# Design review: a minibinder against an actinomycete SET domain protein

The target is a SET domain-containing protein from Actinomycetes, possibly a single domain of it: MIPAPDPDCWLHPDVVVGHSPIAGRGLFARAAIPAGTVVSRLGGRLVSTEVLRATLAAADRYVDTIAVDADRHLILPPRRPNGYGNHSCDPNLWWVGPYALAARRPIAVGEEVTNDYATSTGEPDFALACRCGAAGCRGRVTGDDWRLPDLRERYGEHWVPALLARIRAEPG

The starting design is a minibinder of 79 residues: RRVDDDEEFRELFREFKRRWKRLMRERGVEPGEAEDVYRRFAEEFVEEVAGGDEELARELRDAFVDYSRLFQQMLLSAR

Co-folded model of the target and the binder:
């Protein structure tokens, strides 16, 4: 059973928005963060896919959202820095439950704070070229990556609920 | 600057969204081509709006081209 989200977001006080050397803006640690520390907790409104679609159609600004399960999506409040987290194929964050991302390993001062978008996207048509620079970079992140045995082993339980349920129901 | 923090950027966002929807309606896009089509579309939009102002072009590129979550949102809104 997926709990109700908090109405607002929280971001670790030692994580700030900065210019990403890859491109655009990203999140960065201004102090060392130990493994296991919760870094980002997403909040907002849970809505159906139908309501999400209508919301996006009417929006006059970027609306930050995540998929939670098959028909529910979280819409974040506006102007929350949590949404600047970039993709990496060697991420230092991963999911701990439906709304929170925690340090997968120790994060050094100045390190960009990232997650693997494969762990939160199952859209069949999604594909993004990846230039994260990590050793072992997959070159692309896609909406089918949750099927990859290497990622299932690497991330264990650390997926959004909809994908974790699918992984548990389908052998690799 | 975030796209949703400034009235100027909200106006640009509305125009960006309008043009993207028109492009998707008129051309159609295969799933494997979506990122390339989006990137080219976004770069052209930035170049047109910035009009040679390099600082503005960098800000717009950060907001529209190099913000991967916006690309995801634009895919969802086209469905």
């Amino acid at each position: 059973m997926i709990p109700a989200p908090d109405p607002d977001c929280w971001l670790h006080p030692d994580v700030v928005v900065g210019h990403s050397p890859i491109a655009g803006r990203g999140l960065f640690a201004r102090a060392a963060i130990p493994a296991g520390t919760v870094v980002s907790r997403l909040g907002g409104r849970l809505v159906s896919t139908e309501v999400l679609r209508a919301t996006l159609a009417a929006a006059d600004r970027y609306v930050d959202t995540i998929a939670v399960d098959a028909d529910r999506h979280l819409i974040l409040p506006p102007r929350r820095p949590n949404g600047y987290g970039n993709h990496s194929c060697d991420p230092n964050l991963w999911w701990v439950g439906p709304y929170a991302l925690a340090a997968r390993r120790p994060i050094a001062v100045g390190e960009e704070v990232t997650n693997d978008y494969a762990t939160s996207t199952g859209e069949p048509d999604f594909a993004l070229a990846c230039r994260c620079g990590a050793a072992g970079c997959r070159g692309r992140v896609t909406g089918d990556d949750w099927r990859l045995p290497d990622l299932r082993e690497r991330y264990g339980e650390h997926w959004v609920p909809a994908l974790l349920a699918r992984i548990r129901a389908e052998p690799g | 600057r975030r796209v949703d923090d400034d009235e100027e950027f909200r106006e640009l966002f509305r125009e960006f969204k309008r043009r993207w929807k028109r492009l998707m309606r008129e051309r159609g896009v295969e799933p494997g081509e979506a990122e390339d089509v989006y990137r080219r579309f976004a770069e052209e939009f930035v170049e047109e709006v910035a009009g040679g102002d390099e600082e503005l072009a960098r800000e717009l590129r950060d907001a529209f081209v190099d913000y991967s979550r916006l690309f995801q949102q634009m895919l969802l809104s086209a469905r």

The site lies mostly on two stretches of the target. One runs from L56 to D64 and offers the ring of Y62, several charged side chains and accessible backbone. The other runs from E123 to A129, where acidic E123 and D125 sit beside nonpolar F126 and L128. The binder's first helix lies against the former stretch, its second helix meets the latter, and its fourth helix reaches both.

All structures and binding effects here are computed, and none has been measured. Each candidate makes one swap in the incumbent, the best design at that point, and is compared with it.

## The chain ends and the fourth helix

The first candidate swaps R to Y at position 79, the binder's C-terminus. It would seem that this leaves predicted affinity for the target where it was. The arginine forms salt bridges with target E123 and D125, whereas the tyrosine only grazes target R53. Ion pairs at a mobile, solvated chain end often contribute little, which may be why these can go unmissed. The starting design remains the incumbent.

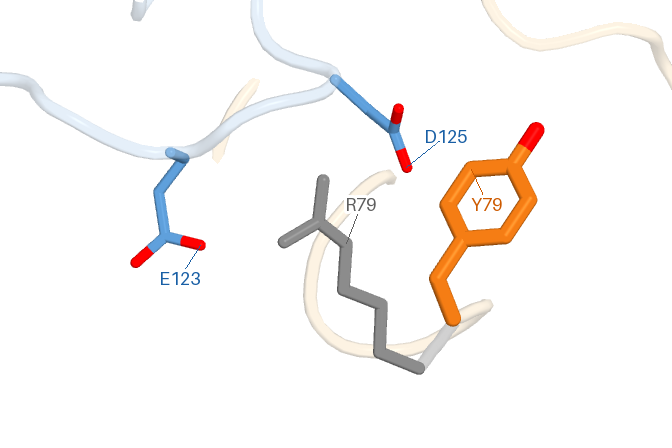
R to Y at position 79, with the old side chain in gray, the new one in orange, and target E123 and D125 in blue. These views use one predicted model apiece and draw its polar contacts as dashes; a bond that most other predictions lack is treated as absent in the text.

Under a swap of L to W at position 70, in the fourth helix, the interface is predicted to become weaker. The leucine makes only light contact with target Y62, and with tryptophan there is no reliable pose from which to read new contacts. One possibility is that the large indole does not fit the space beside that tyrosine. The binder keeps L70.

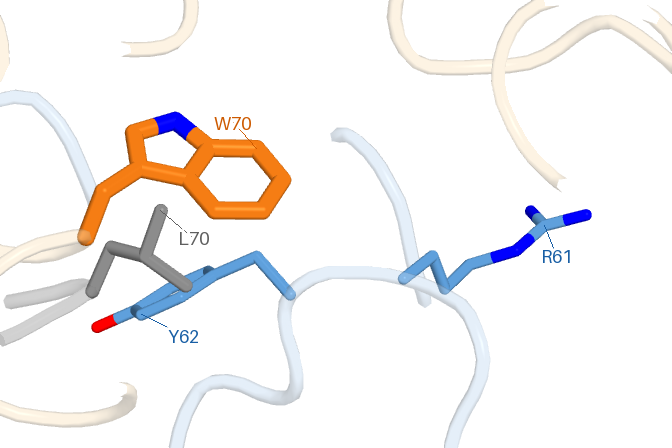
L to W at position 70, beside target R61 and Y62.

Carrying D to A at position 4, in the N-terminal loop, the binder is unchanged from the incumbent in modelled binding. The aspartate rests against target R61, while the alanine has no lasting partner on the target. An acid next to an arginine looks useful, but this loop contact appears to bear little load. The swap is not adopted.

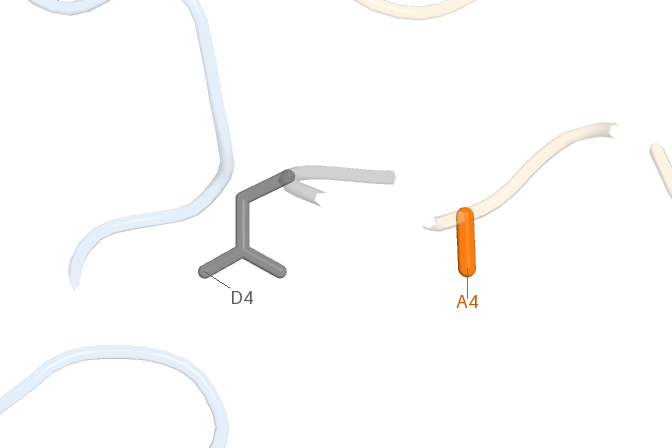
D to A at position 4, with the old binder laid onto the new pose and no target residue near enough to draw.

A swap of Q to L at position 72, in the fourth helix, appears to leave predicted affinity higher. Both side chains lie against target F126, so the partner is the same and the chemistry differs. Leucine probably offers the ring a well-shaped nonpolar surface without the cost of stripping water from an amide. Elsewhere, binder R10 gains contact with target D60, and binder Q73 gains a hydrogen bond to the backbone of target R61. This candidate becomes the incumbent.

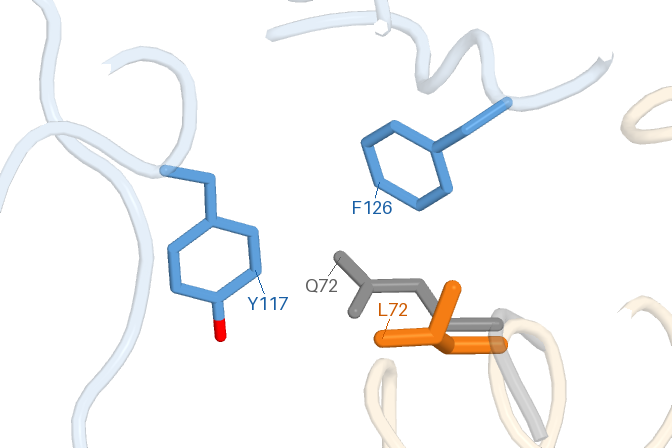
Q to L at position 72, with target Y117 and F126.

With F to D at position 71, also in the fourth helix, the interface is expected to become much weaker. The phenylalanine sits against target F126, and the aspartate variant yields no dependable pose. The likely cause is that a short, charged group replaces a broad nonpolar one, close to a target loop that already carries acidic E123 and D125. Binder F71 stays.

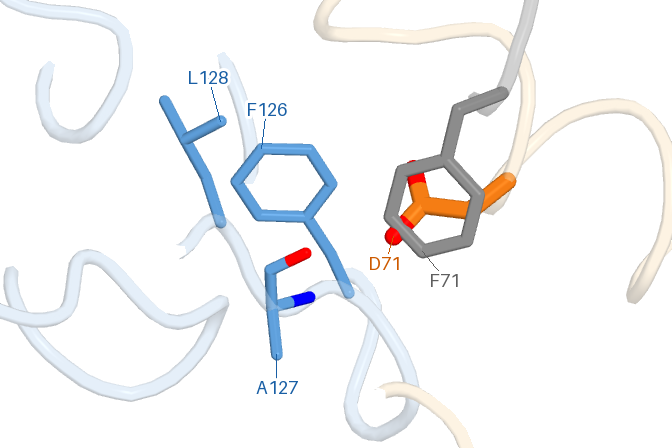
F to D at position 71, with target F126, A127 and L128.

## The approach to the fourth helix and the N-terminal loop

Carrying Y to H at position 67, in the loop just before the fourth helix, the binder is predicted to bind better than the incumbent. The tyrosine contacts target Y62, G83 and Y84, and hydrogen bonds to target D64 and the backbone of G83. The histidine retains only the contact with Y62.

Nearby, binder R69 gives up its contact with target G83 and gains hydrogen bonds to target Y62 and the backbone of T65. The smaller ring may let this corner of the interface settle more comfortably, so a residue's own contacts can be a poor guide to its worth. H67 is carried forward with L72.

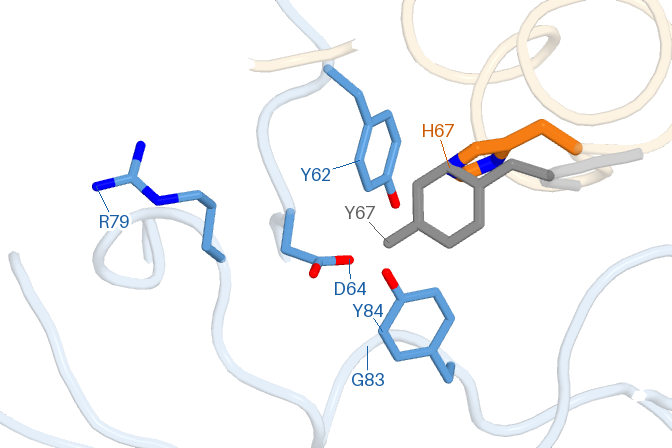
Y to H at position 67, among target Y62, D64, R79, G83 and Y84.

It would seem that D to L at position 5, in the N-terminal loop, leaves computed affinity where it was. The aspartate forms salt bridges with the target's R61 and R79, and the leucine finds no consistent contact. Binder D62 meanwhile comes up against target G24. Either that compensates or, as seems plausible near a chain end, the salt bridges are worth little. The incumbent stands.

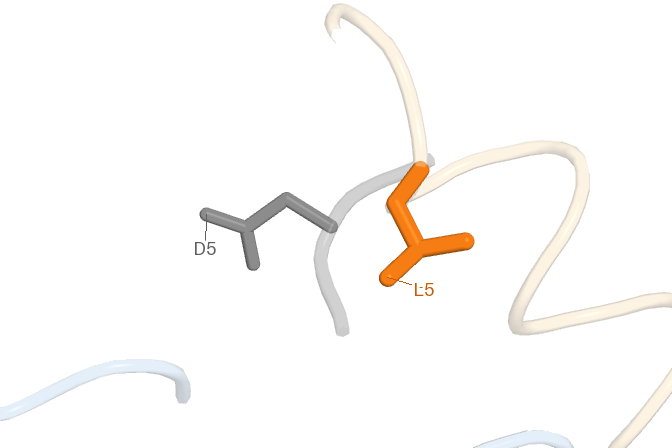
D to L at position 5, with the old binder superposed on the new pose and no target residue within drawing range.

Under S to P at position 68, where the fourth helix begins, the modelled interface becomes stronger. The serine touches only target L128, while the proline meets Y117, F126 and L128. Its nonpolar ring probably suits this aromatic and aliphatic patch. Proline is also well tolerated at the start of a helix, where it may steady the backbone. The gain comes even though binder R69 loses its hydrogen bond to the backbone of target T65. P68 joins H67 and L72 in the incumbent.

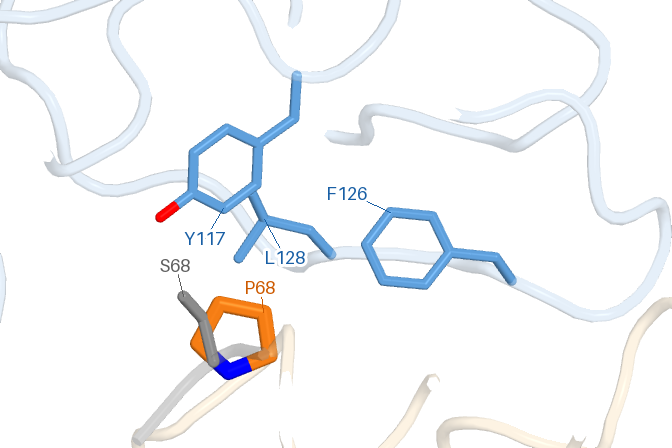
S to P at position 68, with target Y117, F126 and L128.

## The helix faces against target F126 and Y62

Carrying L to Y at position 75, in the fourth helix, the binder is about level with the incumbent in predicted binding. The leucine lies against target D125 and F126, whereas the tyrosine merely brushes D125.

The surrounding contacts rearrange. Binder P68 and F71 both leave target F126, picking up target A23 and L128 respectively, and binder E35 trades contact with target A127 for a hydrogen bond to the backbone of A129. These gains and losses may roughly cancel. The binder keeps L75.

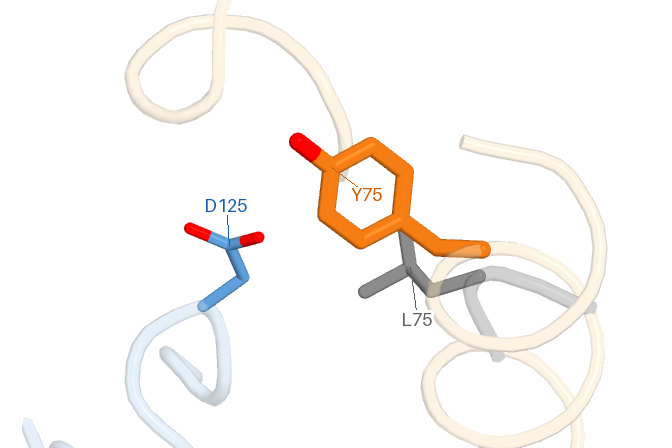
L to Y at position 75 near target D125, with the old binder laid onto the new pose.

A swap of R to I at position 69, early in the fourth helix, appears to leave computed affinity lower. The arginine lies along target Y62 and Y117, hydrogen bonds to Y62 and the backbone of G83, and forms a salt bridge with D64. The isoleucine makes only glancing contact with target V63 and D64.

Binder R2 gains contacts with target D64 and Y84, and binder F9 with target Y62, while binder K17 loses its hydrogen bond to the backbone of target L56. A short, branched, neutral side chain presumably lacks the reach and charge that suit this spot. The swap is dropped.

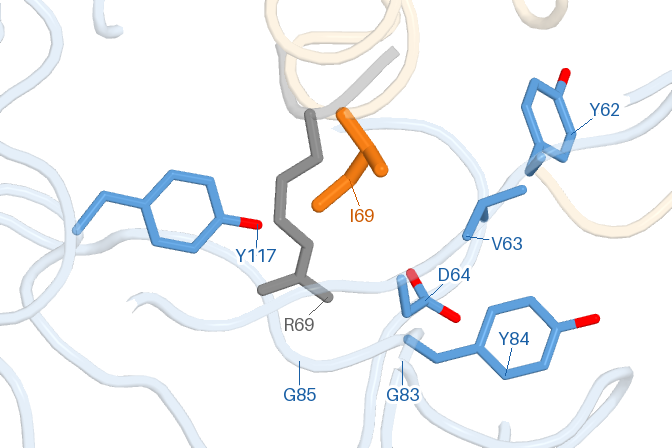
R to I at position 69, among target residues including Y62, V63, D64, G83 and Y117.

Under Q to Y at position 73, a turn further along that helix, the interface is predicted to weaken. The glutamine contacts target L56 and Y62 and hydrogen bonds to the backbone of R61 and V63. The tyrosine keeps the same nonpolar neighbours but bonds to the backbone of L56 instead. An amide can donate and accept through separate atoms, an arrangement that a hydroxyl on a long, rigid ring probably cannot reproduce.

Binder P68 also loses target F126, and binder R69 no longer lies against target Y62. New contacts from binder K17 to target A57 and from binder L75 to target E123 apparently fail to compensate. Q73 stays.

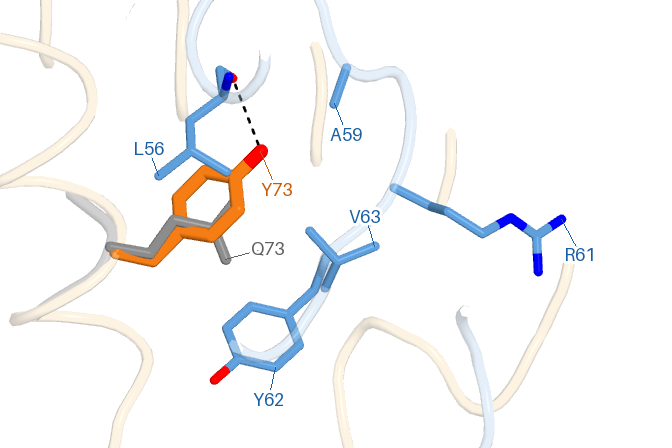
Q to Y at position 73, with target L56, A59, R61, Y62 and V63.

Carrying F to Q at position 13, in the first helix, the binder is impaired in modelled binding relative to the incumbent. The phenylalanine spans target D60, R61 and Y62, while the glutamine reaches only R61. Binder R10 also loses its contact and salt bridge with target D60, although binder A34 gains contact with target D125. The broad ring likely helps seat the first helix on this target loop, and it is retained.

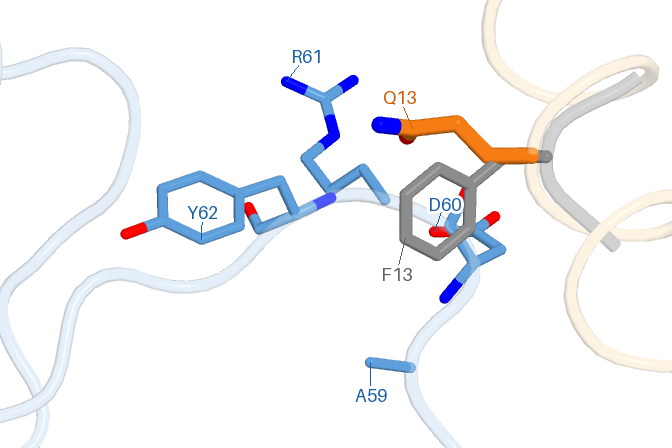
F to Q at position 13, with target A59, D60, R61 and Y62.

## The target's acidic loop and nearby aromatic rings

It would seem that R to E at position 79 leaves predicted affinity unmoved. The salt bridges to target E123 and D125 disappear, and the glutamate rests against target R53. The binder's terminus is probably free enough to turn toward whichever partner suits it. Since both tyrosine and a charge reversal are tolerated, the position appears to matter little. The incumbent keeps its arginine.

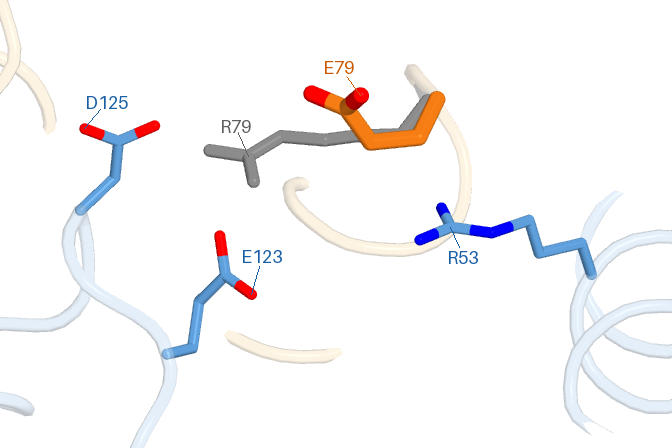
R to E at position 79, with target R53, E123 and D125.

With L to I at position 72, the computed interface becomes weaker. In the incumbent, the leucine reaches target T121, E123 and F126. The isoleucine meets only F126, and binder L75 loses its own contact with that ring. The two side chains are alike in size and hydrophobicity, so shape is the likely difference: leucine branches further from the backbone and may fill the space better. L72 is kept.

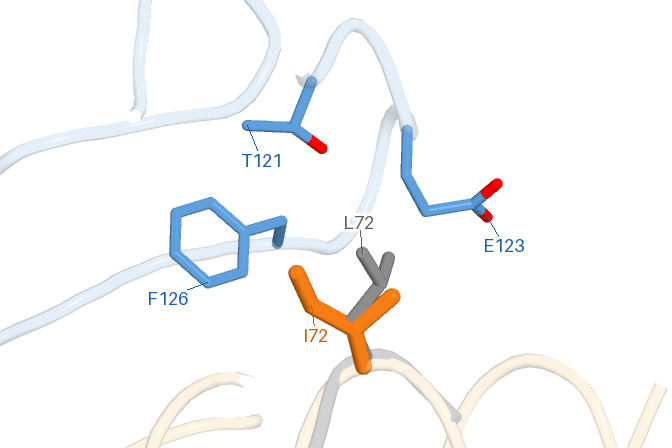
L to I at position 72, with target T121, E123 and F126.

Carrying P to T at position 31, in the second helix, the binder is expected to bind about as well as the incumbent. Proline and threonine each just skim target D125. The position seems too peripheral for an added hydroxyl or a freer backbone to count, and the swap is not taken up.

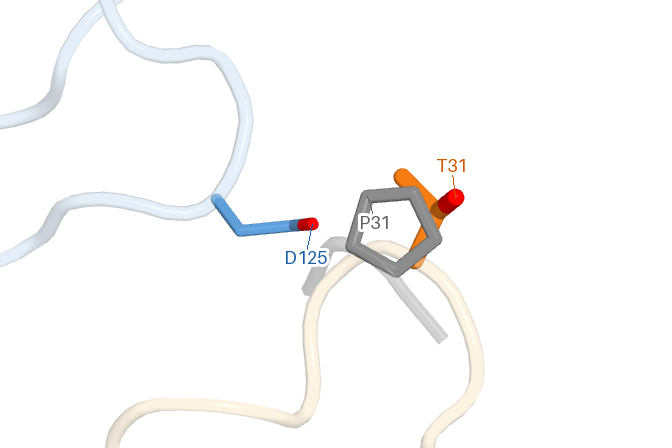
P to T at position 31, near target D125.

A swap of R to K at position 69 appears to leave modelled affinity where it was. The lysine still lies along target Y62 and Y117, but lacks the arginine's salt bridge to D64 and its hydrogen bonds to Y62 and the backbone of G83. Read alongside the isoleucine candidate, this suggests that a long, positively charged side chain against the tyrosines matters more than those particular polar bonds. R69 remains in the incumbent.

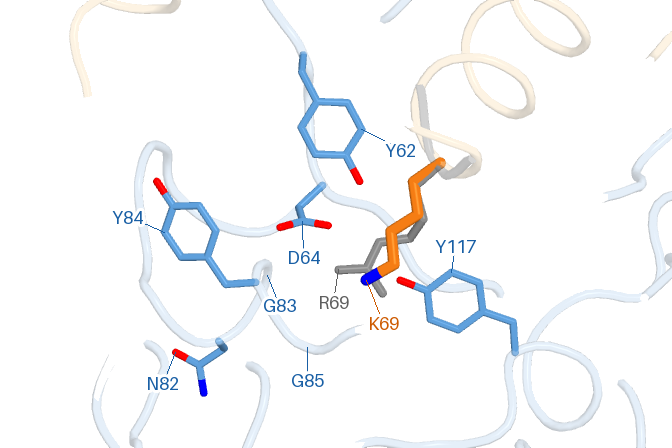
R to K at position 69, among target residues including Y62, D64, G83 and Y117.

Under F to W at position 71, the interface is predicted to become weaker. The phenylalanine contacts target F126 and A127. The tryptophan keeps both, adds D125 and hydrogen bonds to the backbone of A127, while binder E35 gains a hydrogen bond to the backbone of target A129.

However, binder P68 and L75 both lose target F126, so the larger ring may displace its neighbours. Similar losses carry no apparent cost with tyrosine at position 75, so the contacts do not fully explain the result. F71 stays.

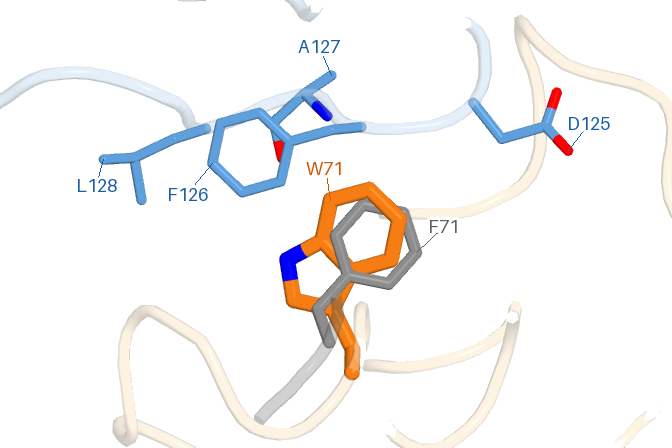
F to W at position 71, with target D125, F126, A127 and L128.

## The interface as a whole

The best design overall carries Y to H at position 67, S to P at position 68 and Q to L at position 72. It is predicted to bind far better than the starting design, and its interface is modelled with confidence.

Its sequence is: RRVDDDEEFRELFREFKRRWKRLMRERGVEPGEAEDVYRRFAEEFVEEVAGGDEELARELRDAFVDHPRLFLQMLLSAR

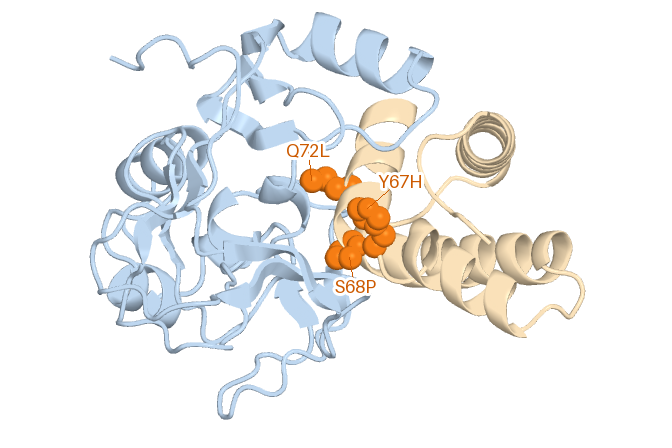
The whole final complex, with the target in pale blue, the binder in pale orange and the side chains that differ from the start as orange spheres.

The predictions favor a binder whose positions 67 to 73 span the surface between target Y62 and F126. Toward target F126, they favor closely fitted nonpolar side chains: proline at 68, phenylalanine at 71 and leucine at 72. Toward target Y62, they favor histidine over tyrosine at 67, a long cation such as arginine or lysine at 69, leucine over tryptophan at 70, and a glutamine at 73 that can pair with the target's backbone. Phenylalanine at 13 supports the same side from the first helix.

Binder positions 4, 5, 31, 75 and 79 tolerate the swaps tried, and salt bridges at the chain ends appear to add little to predicted affinity. The predictions argue against extra bulk at 70, 71 and 73, isoleucine at 69 or 72, glutamine in place of the ring at 13 and, most strongly, aspartate at 71.